Target, a hydrogenase maturation protease from a Candidatus Bathyarchaeota archaeon (possibly a single domain of it): MNLHKGFGEAFKALTEWIRAAERLAILAVGNPFRMDDGVGIQILKLLKAKSRRIKMVNCLQVPENHLGEVIGFKPDKVLFIDGVDAGLPPGELVFAEFTGDEKIGPIISTHGVPLDVSASYLKASIGASVALIGVQVSSIEFGEGLTEEVERAAKSISHTLSKILNESFRGKL

Starting design, a minibinder of 67 residues: GVEGLTPGEREALLRRLHARFYEVLEQYKRLAKRIEQGEDTAENFRELDRLYMELHRTIRQIAEVNA

Computed backbone of the complex, before any changes:
């Protein structure tokens, strides 16, 4: 697993990774009723990009239930967006590429099937490159809305990702 | 080995492997839910680990066929 921490390094790696994509699936994971655990879904909601080469999926807590529709889209790259607990300052950004032989550990998901299973299945089934954008959560108590730091991160990420997507997929039909 | 399969045999094997993956996935999800709800015995954690390994074994078989 190639791991990049912090907004500068993570955005640089993300930009290069997306620039190589022909068809991109973006899978938001989380629980919008558990505060910062909704950050991936909020980022997806705020994205300002449209293309026939981009598929966006709100997975809620069960990305494994959406694998069939993702495979049917035939992406060469799959991007998960999720809240993580990686012991980082709240709102901190990580970008991680799944290489196939590395343990992801407990920092990826707190619900259901470990995300590495979904990532490995997609790689095995269609040869897709799979990556994760993770946002360090502060609170996952029951409740709607993000903590201040995570909300600022969500806005920054959605703005930058929208720019990357629009620049990378401009003119691709 | 998967070498020497006809295209039809390869497709049939892939269908069976994908079906097996989802079958094991459902078993994993149900057991994980039961553990989360209080059935957190050593026996259930061992079974959850076995199902996790079976998921990855099935995935490796899919990767091998698609190689």

The site on the target combined a largely nonpolar surface (Leu67, Val113, Pro114, Val117, Tyr121 and Ala124) with the polar residues Glu64, Asn65, Asp116, Ser120 and Ser125. Val113 and Pro114 lay in a loop, and the rest in helices.

The binder met it with two helices. Helix 1 supplied His18, Phe21, Tyr22, Leu25, Tyr28 and Lys29, while helix 2 supplied Tyr52, Leu55, His56, Ile59, Ile62, Ala63 and Asn66. Every mutation below was made in the binder. All structures and binding effects described here were computed, and none was measured.

## Trial 1: E43A

E43A was predicted to leave the stability of the complex about the same. Position 43, in helix 2, made no lasting contact with the target as either glutamate or alanine, so removing the charge had no interaction to disturb. The starting design was retained.

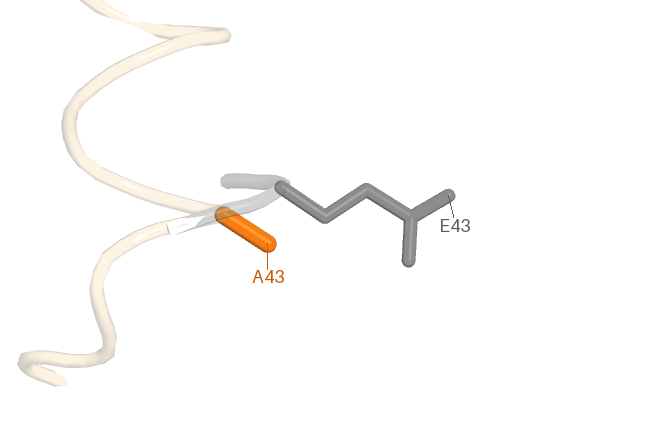
E43A, with no target residue near enough to draw; close-ups show the old side chain in gray, the new one in orange and target residues in blue. Each close-up shows one of several predicted models, with close polar atoms joined by dashes; some don't hold up in repeat predictions, and the text doesn't count them.

## Trial 2: H18F+F21Y+Y52F

H18F+F21Y+Y52F was predicted to destabilize the complex severely and was discarded. The binder's His18 had hydrogen-bonded to target Tyr121, and its Tyr52 to target Asp116; a phenylalanine side chain can make neither bond. F21Y also added a hydroxyl to a ring that had rested against target Leu67, Val117 and Tyr121. The variant could not be placed reliably, and any of these changes may have been responsible.

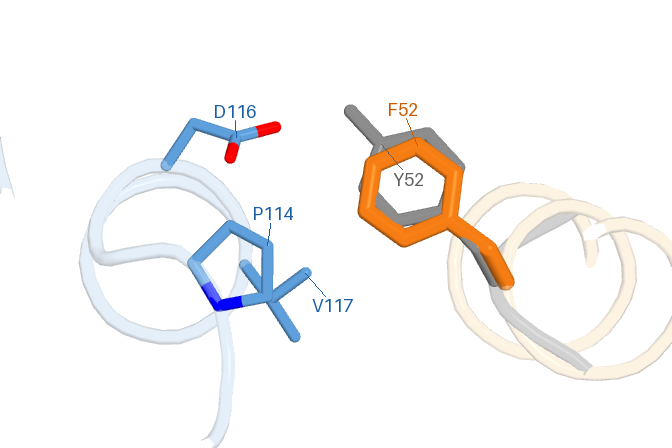
Y52F overlaid on the earlier design's pose, with target Pro114, Asp116 and Val117.

## Trial 3: A63S

With A63S, the complex was predicted to be about as stable as before. Serine touched target Ala124 just as alanine had, suggesting that this spot late in helix 2 tolerated a small polar group. The mutation was not kept.

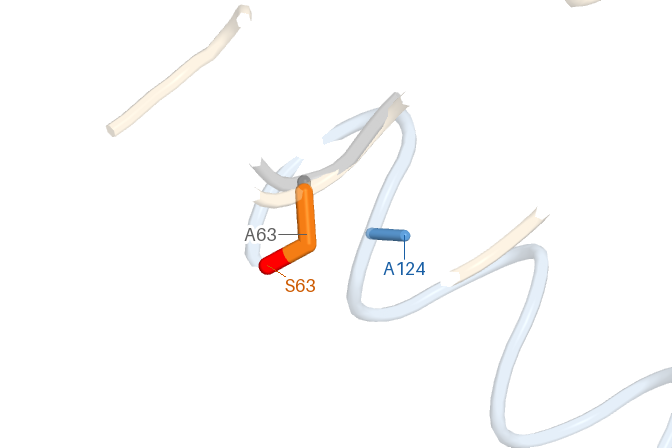
A63S beside target Ala124.

## Trial 4: L25W

A large destabilization was predicted for L25W. Leucine had lain against target Glu64 and Val113, and tryptophan also reached Pro114 and Val117. The binder's Lys29 even gained a salt bridge to target Glu64. However, binder Phe21, Tyr28 and His56 lost touch with target Leu67, Val113 and Asp116, respectively. The bulky indole probably made its new contacts by displacing its neighbors, and Leu25 stayed.

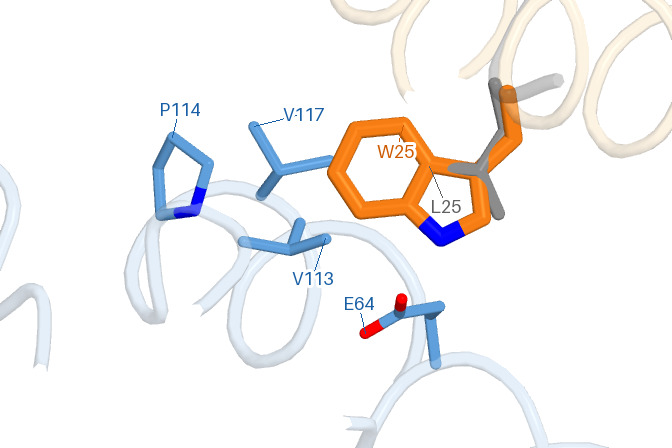
L25W with target Glu64, Val113, Pro114 and Val117.

## Trial 5: I59Q

I59Q was predicted to destabilize the complex greatly. Isoleucine, in helix 2, had fitted against target Ser120 and Tyr121, whereas the variant had no dependable binding position. A plausible reason is that an amide is costly to shield from water unless it finds hydrogen-bond partners. Ile59 was retained.

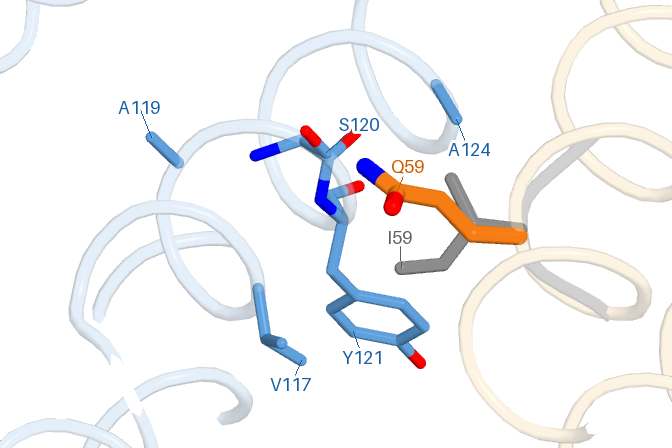
I59Q superimposed on the earlier design's pose, with target Val117, Ala119, Ser120, Tyr121 and Ala124.

## Trial 6: M53Q

M53Q was predicted to stabilize the complex. Neither methionine nor glutamine at this helix 2 position touched the target consistently, so the contacts did not explain the gain. A polar side chain may simply have suited an exposed position better. This variant became the best design so far, and later trials carried Gln53.

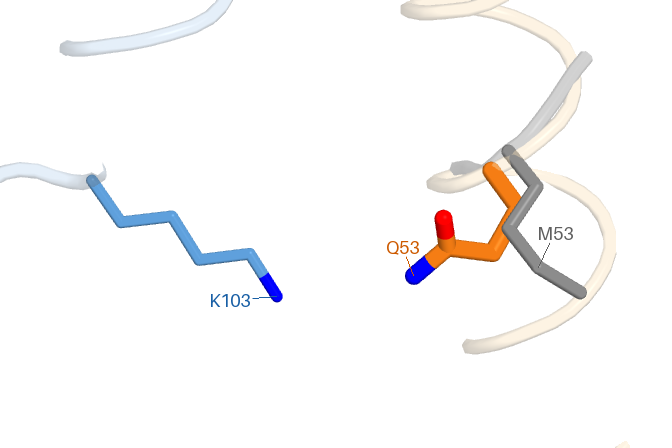
M53Q near target Lys103.

## Trial 7: K29W+Y52H+I62F

For K29W+Y52H+I62F, the prediction was a much less stable complex. Trp29 kept the lysine's contact with target Val113 but lost Glu64 and the hydrogen bond to Asn65. His52 still hydrogen-bonded to target Asp116, but lacked the tyrosine's packing against Pro114, Asp116 and Val117. Phe62 kept target Ala124 while exchanging Tyr121 for Ser125.

Elsewhere, binder His18 stopped packing against target Tyr121, and binder Phe21 left target Leu67. With losses so widespread, no single mutation could be blamed, and all were dropped.

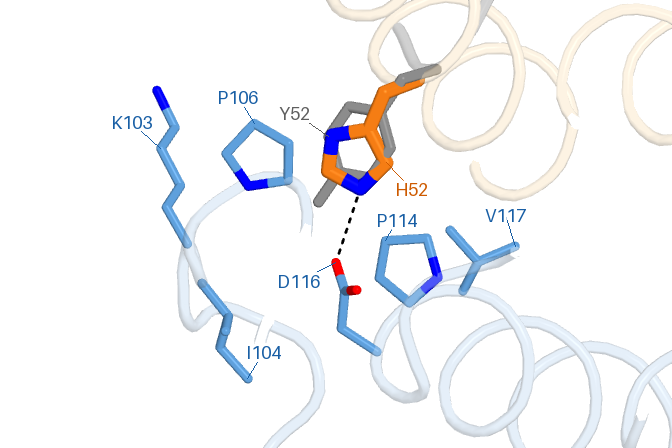
Y52H with target Lys103, Ile104, Pro106, Pro114, Asp116 and Val117.

## Trial 8: E43A

Made this time alongside Gln53, E43A again had no appreciable predicted effect on the stability of the complex. Neither side chain engaged the target, and Glu43 remained.

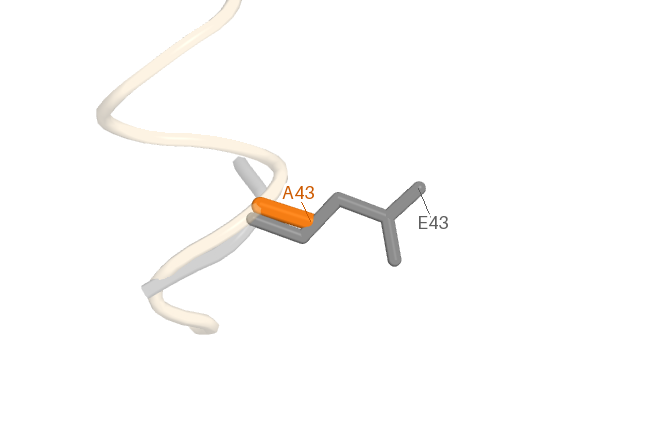
E43A, with no target residue within drawing range.

## Trial 9: L25Y+I59M+A63I

L25Y+I59M+A63I was predicted to destabilize the complex strongly. In the best design so far, Leu25 had met target Glu64 and Val113, Ile59 had met Val117, Ser120 and Tyr121, and Ala63 had met Ala124. The variant's position on the target was uncertain. Added bulk at 25 and 63, or lost branching at 59, may have spoiled the fit. None was kept.

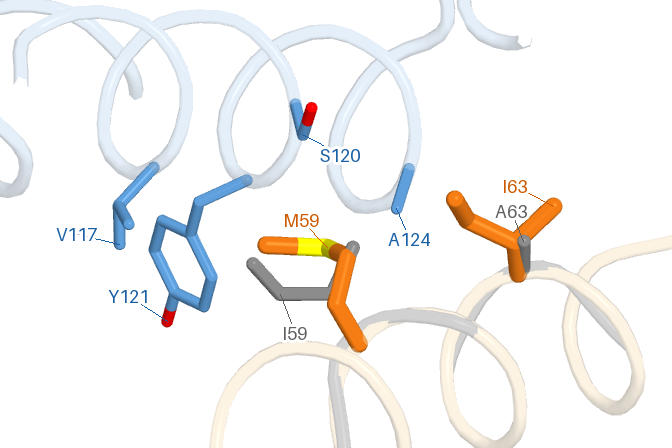
I59M and A63I laid over the earlier design's pose, with target Val117, Ser120, Tyr121 and Ala124.

## Trial 10: Y22I

Y22I was predicted to destabilize the complex. The binder's tyrosine had leaned on target Tyr121, but isoleucine made no persistent contact, and neighboring Phe21 lost target Leu67. The shorter, branched side chain apparently could not replace the reach of an aromatic ring, so Tyr22 stayed.

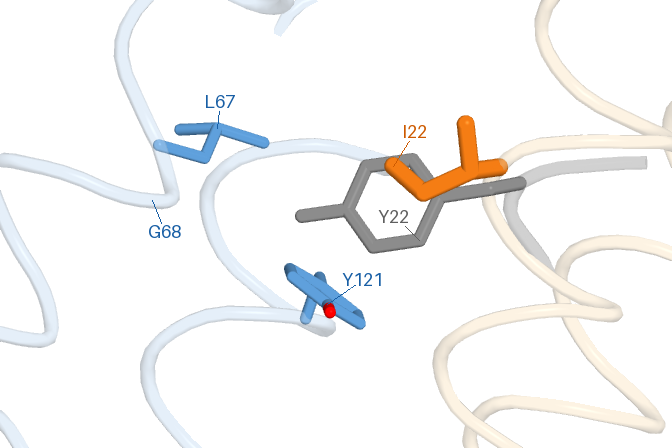
Y22I with target Leu67, Gly68 and Tyr121.

## Trial 11: Y22W+Y28V+K29T

The complex was predicted to be far less stable with Y22W+Y28V+K29T. In helix 1, Tyr22 had touched target Tyr121, Tyr28 had covered Val113 and Pro114, and Lys29 had reached Glu64, Asn65 and Val113. No trustworthy arrangement emerged for the variant. Valine and threonine are shorter and less helix-friendly than the residues they replaced, but their effects could not be separated from that of Trp22. The set was rejected.

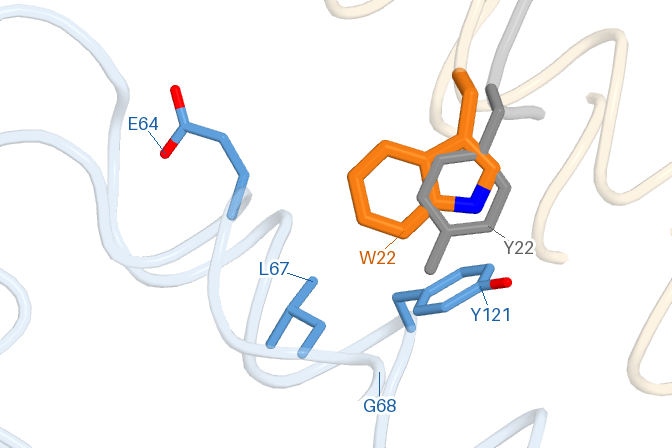
Y22W with target Glu64, Leu67, Gly68 and Tyr121.

## Trial 12: F21V+I62T+A63Q

F21V+I62T+A63Q brought a large predicted destabilization and was set aside. The binder's Phe21 and Ile62 had both pressed against target Tyr121, and Ile62 and Ala63 against target Ala124. The variant's placement was unreliable, perhaps because the mutations together left less nonpolar surface to cover this part of the target.

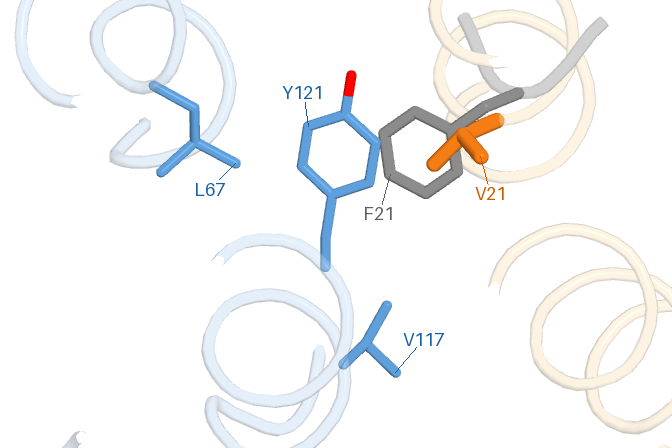
F21V with target Leu67, Val117 and Tyr121.

## Trial 13: E3A

E3A was predicted neither to stabilize nor to destabilize the complex noticeably. Position 3, in the binder's N-terminal loop, stayed clear of the target before and after. Binder Tyr52 picked up a contact with target Ile104, without evident benefit. The best design so far was unchanged.

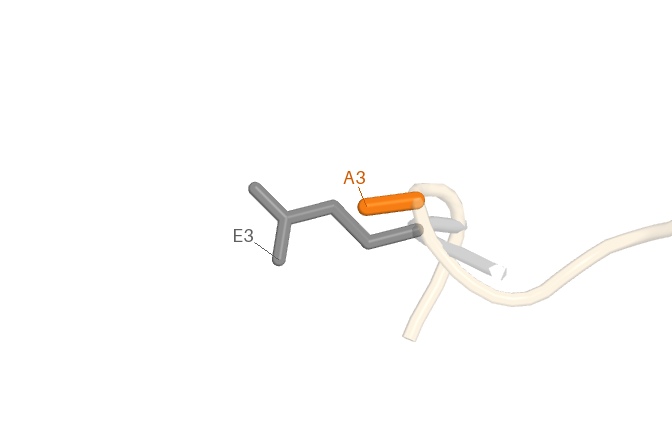
E3A, with no target residue close enough to show.

## Trial 14: F21I+E36A+I62L

F21I+E36A+I62L was predicted to destabilize the complex substantially. Ile21 retained target Tyr121 but no longer reached Leu67 or Val117. In the best design so far, Glu36 of helix 1 had touched and hydrogen-bonded to target His111, and alanine did neither. Leu62 preserved the isoleucine's contacts with target Tyr121 and Ala124. The losses pointed toward positions 21 and 36, although no mutation was isolated and none was kept.

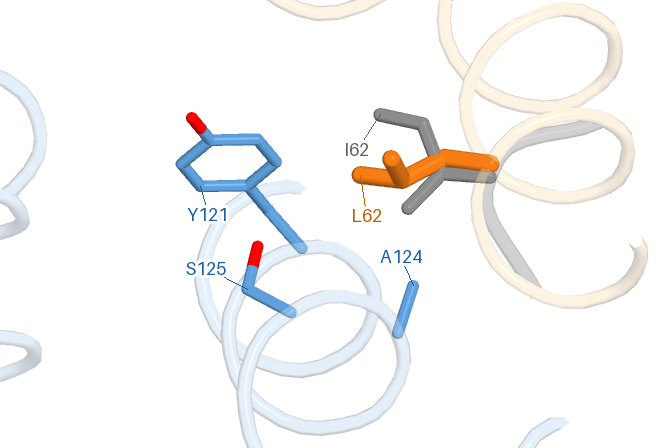
I62L with target Tyr121, Ala124 and Ser125.

## Trial 15: F21Y+L25K+A32S

Predicted stability fell sharply with F21Y+L25K+A32S, and the variant was discarded. Its binding position was unresolved. The mutations put a hydroxyl where Phe21 had met target Leu67, Val117 and Tyr121, and a charge where Leu25 had met Glu64 and Val113. Lysine might have paired with that glutamate, but polar groups were probably ill suited to the nonpolar surface around it. Binder Ala32 had had no regular target partner.

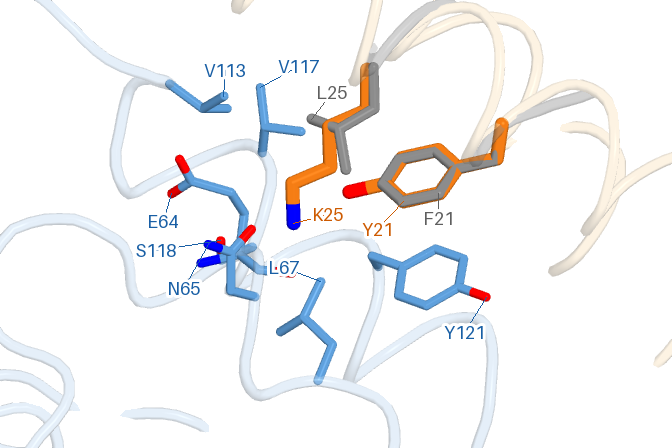
F21Y and L25K overlaid on the earlier design's pose, with target Glu64, Asn65, Leu67, Val113, Val117, Ser118 and Tyr121.

## Trial 16: L25F

L25F was predicted to destabilize the complex. Phenylalanine kept target Glu64 but traded Val113 for Val117, and binder Tyr28 also lost Val113. As with tryptophan, a new salt bridge from binder Lys29 to target Glu64 did not make up the difference. Both rings seemed to disturb the packing around target Val113, and Leu25 remained.

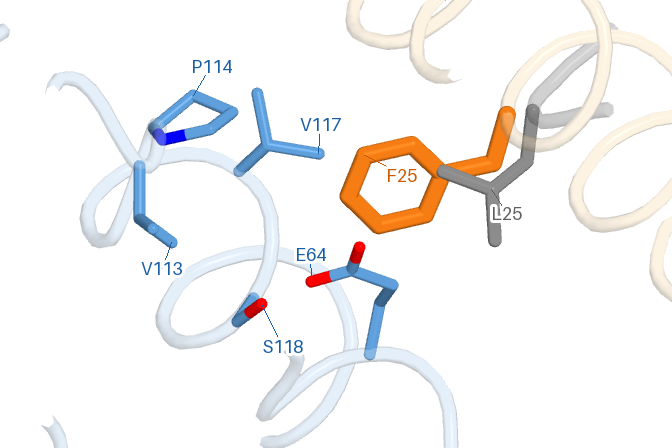
L25F with target Glu64, Val113, Pro114, Val117 and Ser118.

## Trial 17: I62Y

A major destabilization of the complex was predicted for I62Y. Tyrosine kept target Ala124 but moved from Tyr121 to Ser125. Binder His18 stopped packing against target Tyr121 and binder Phe21 left target Leu67, although the salt bridge between binder Lys29 and target Glu64 appeared again. The same losses had accompanied Phe62 in trial 7, suggesting that a ring here shifted helix 1 on the target. Ile62 was kept.

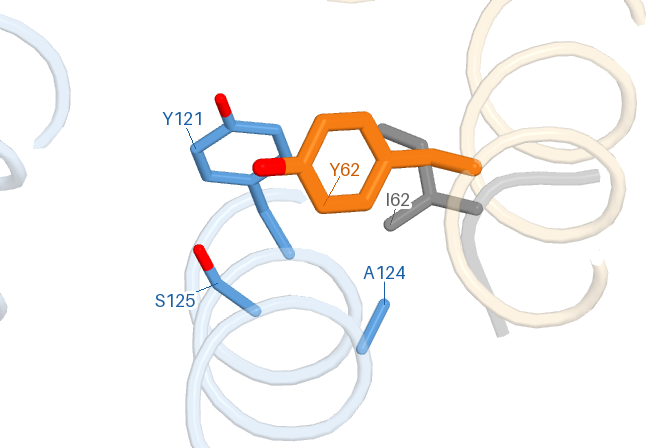
I62Y with target Tyr121, Ala124 and Ser125.

## Trial 18: F21D+L25H+A63M

F21D+L25H+A63M was predicted to destabilize the complex heavily and was not adopted. No clear binding mode was found. Aspartate put a charge where Phe21 had covered target Leu67, Val117 and Tyr121, histidine put a polar ring where Leu25 had met Val113, and methionine added bulk opposite Ala124. Burying a charge seemed especially unfavorable, but its share of the loss was unknown.

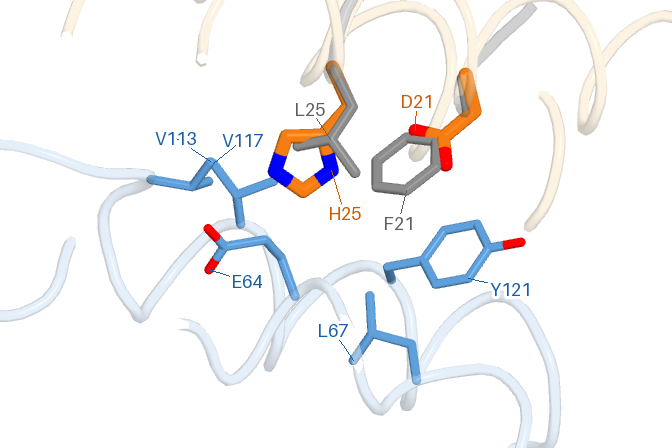
L25H and F21D superimposed on the earlier design's pose, with target Glu64, Leu67, Val113, Val117 and Tyr121.

## Trial 19: E3A+A42P+D49E

E3A+A42P+D49E was predicted to stabilize the complex and became the best design so far. None of these positions held a contact with the target before or after, so the interface offered no direct explanation. E3A alone had made little difference, which hinted at the helix 2 mutations or at the combination. Proline can suit the start of a helix, and glutamate favors helices more than aspartate does, so the binder's own fold may have benefited.

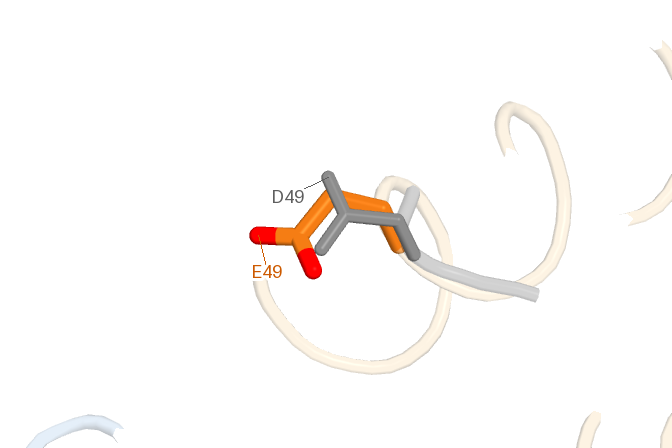
D49E, with no target residue near enough to draw.

## The resulting design

The best design overall carried E3A+A42P+D49E+M53Q: GVAGLTPGEREALLRRLHARFYEVLEQYKRLAKRIEQGEDTPENFRELERLYQELHRTIRQIAEVNA

Its complex was modelled with confidence and predicted to be far more stable than the starting one. The interface was nearly unchanged, except that binder Tyr52 also touched target Lys103 and binder Phe21 no longer touched target Leu67.

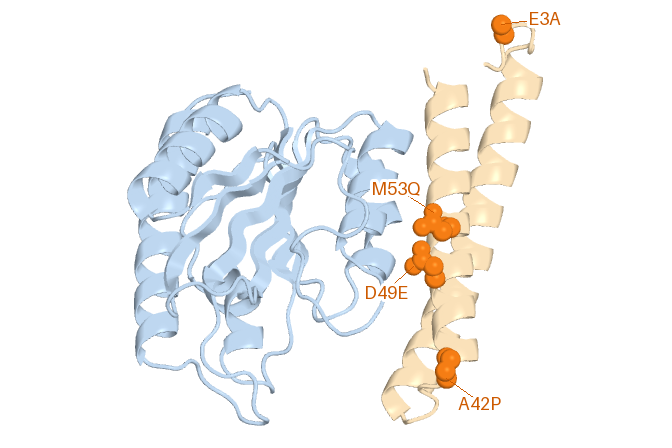
The whole final complex, with the target in pale blue, the binder in pale orange and side chains that differ from the start as orange spheres.

## What this target wants

The predictions favored closely fitted nonpolar side chains over target Val113, Val117 and Tyr121. Single mutations supported leucine at binder position 25, isoleucine at 59 and 62, and tyrosine at 22. Binder position 63, opposite target Ala124, accepted either alanine or serine.

Binder Phe21, Tyr28 and Tyr52 supplied further aromatic packing. Hydrogen bonds ran from binder His18 to target Tyr121, Lys29 to Asn65, Tyr52 and His56 to Asp116, and Asn66 to the backbone of Ala124 and Ser125, while binder Leu55 covered target Val117. These binder residues were changed only in combinations or not at all, so their individual importance remained less certain.

The predictions argued against aromatic rings at binder positions 25 and 62, glutamine at 59 and isoleucine at 22, and against counting a new contact as a gain when neighbors lost theirs. They favored preserving the contact face and adjusting positions outside it, as with Gln53 and the combination of Ala3, Pro42 and Glu49.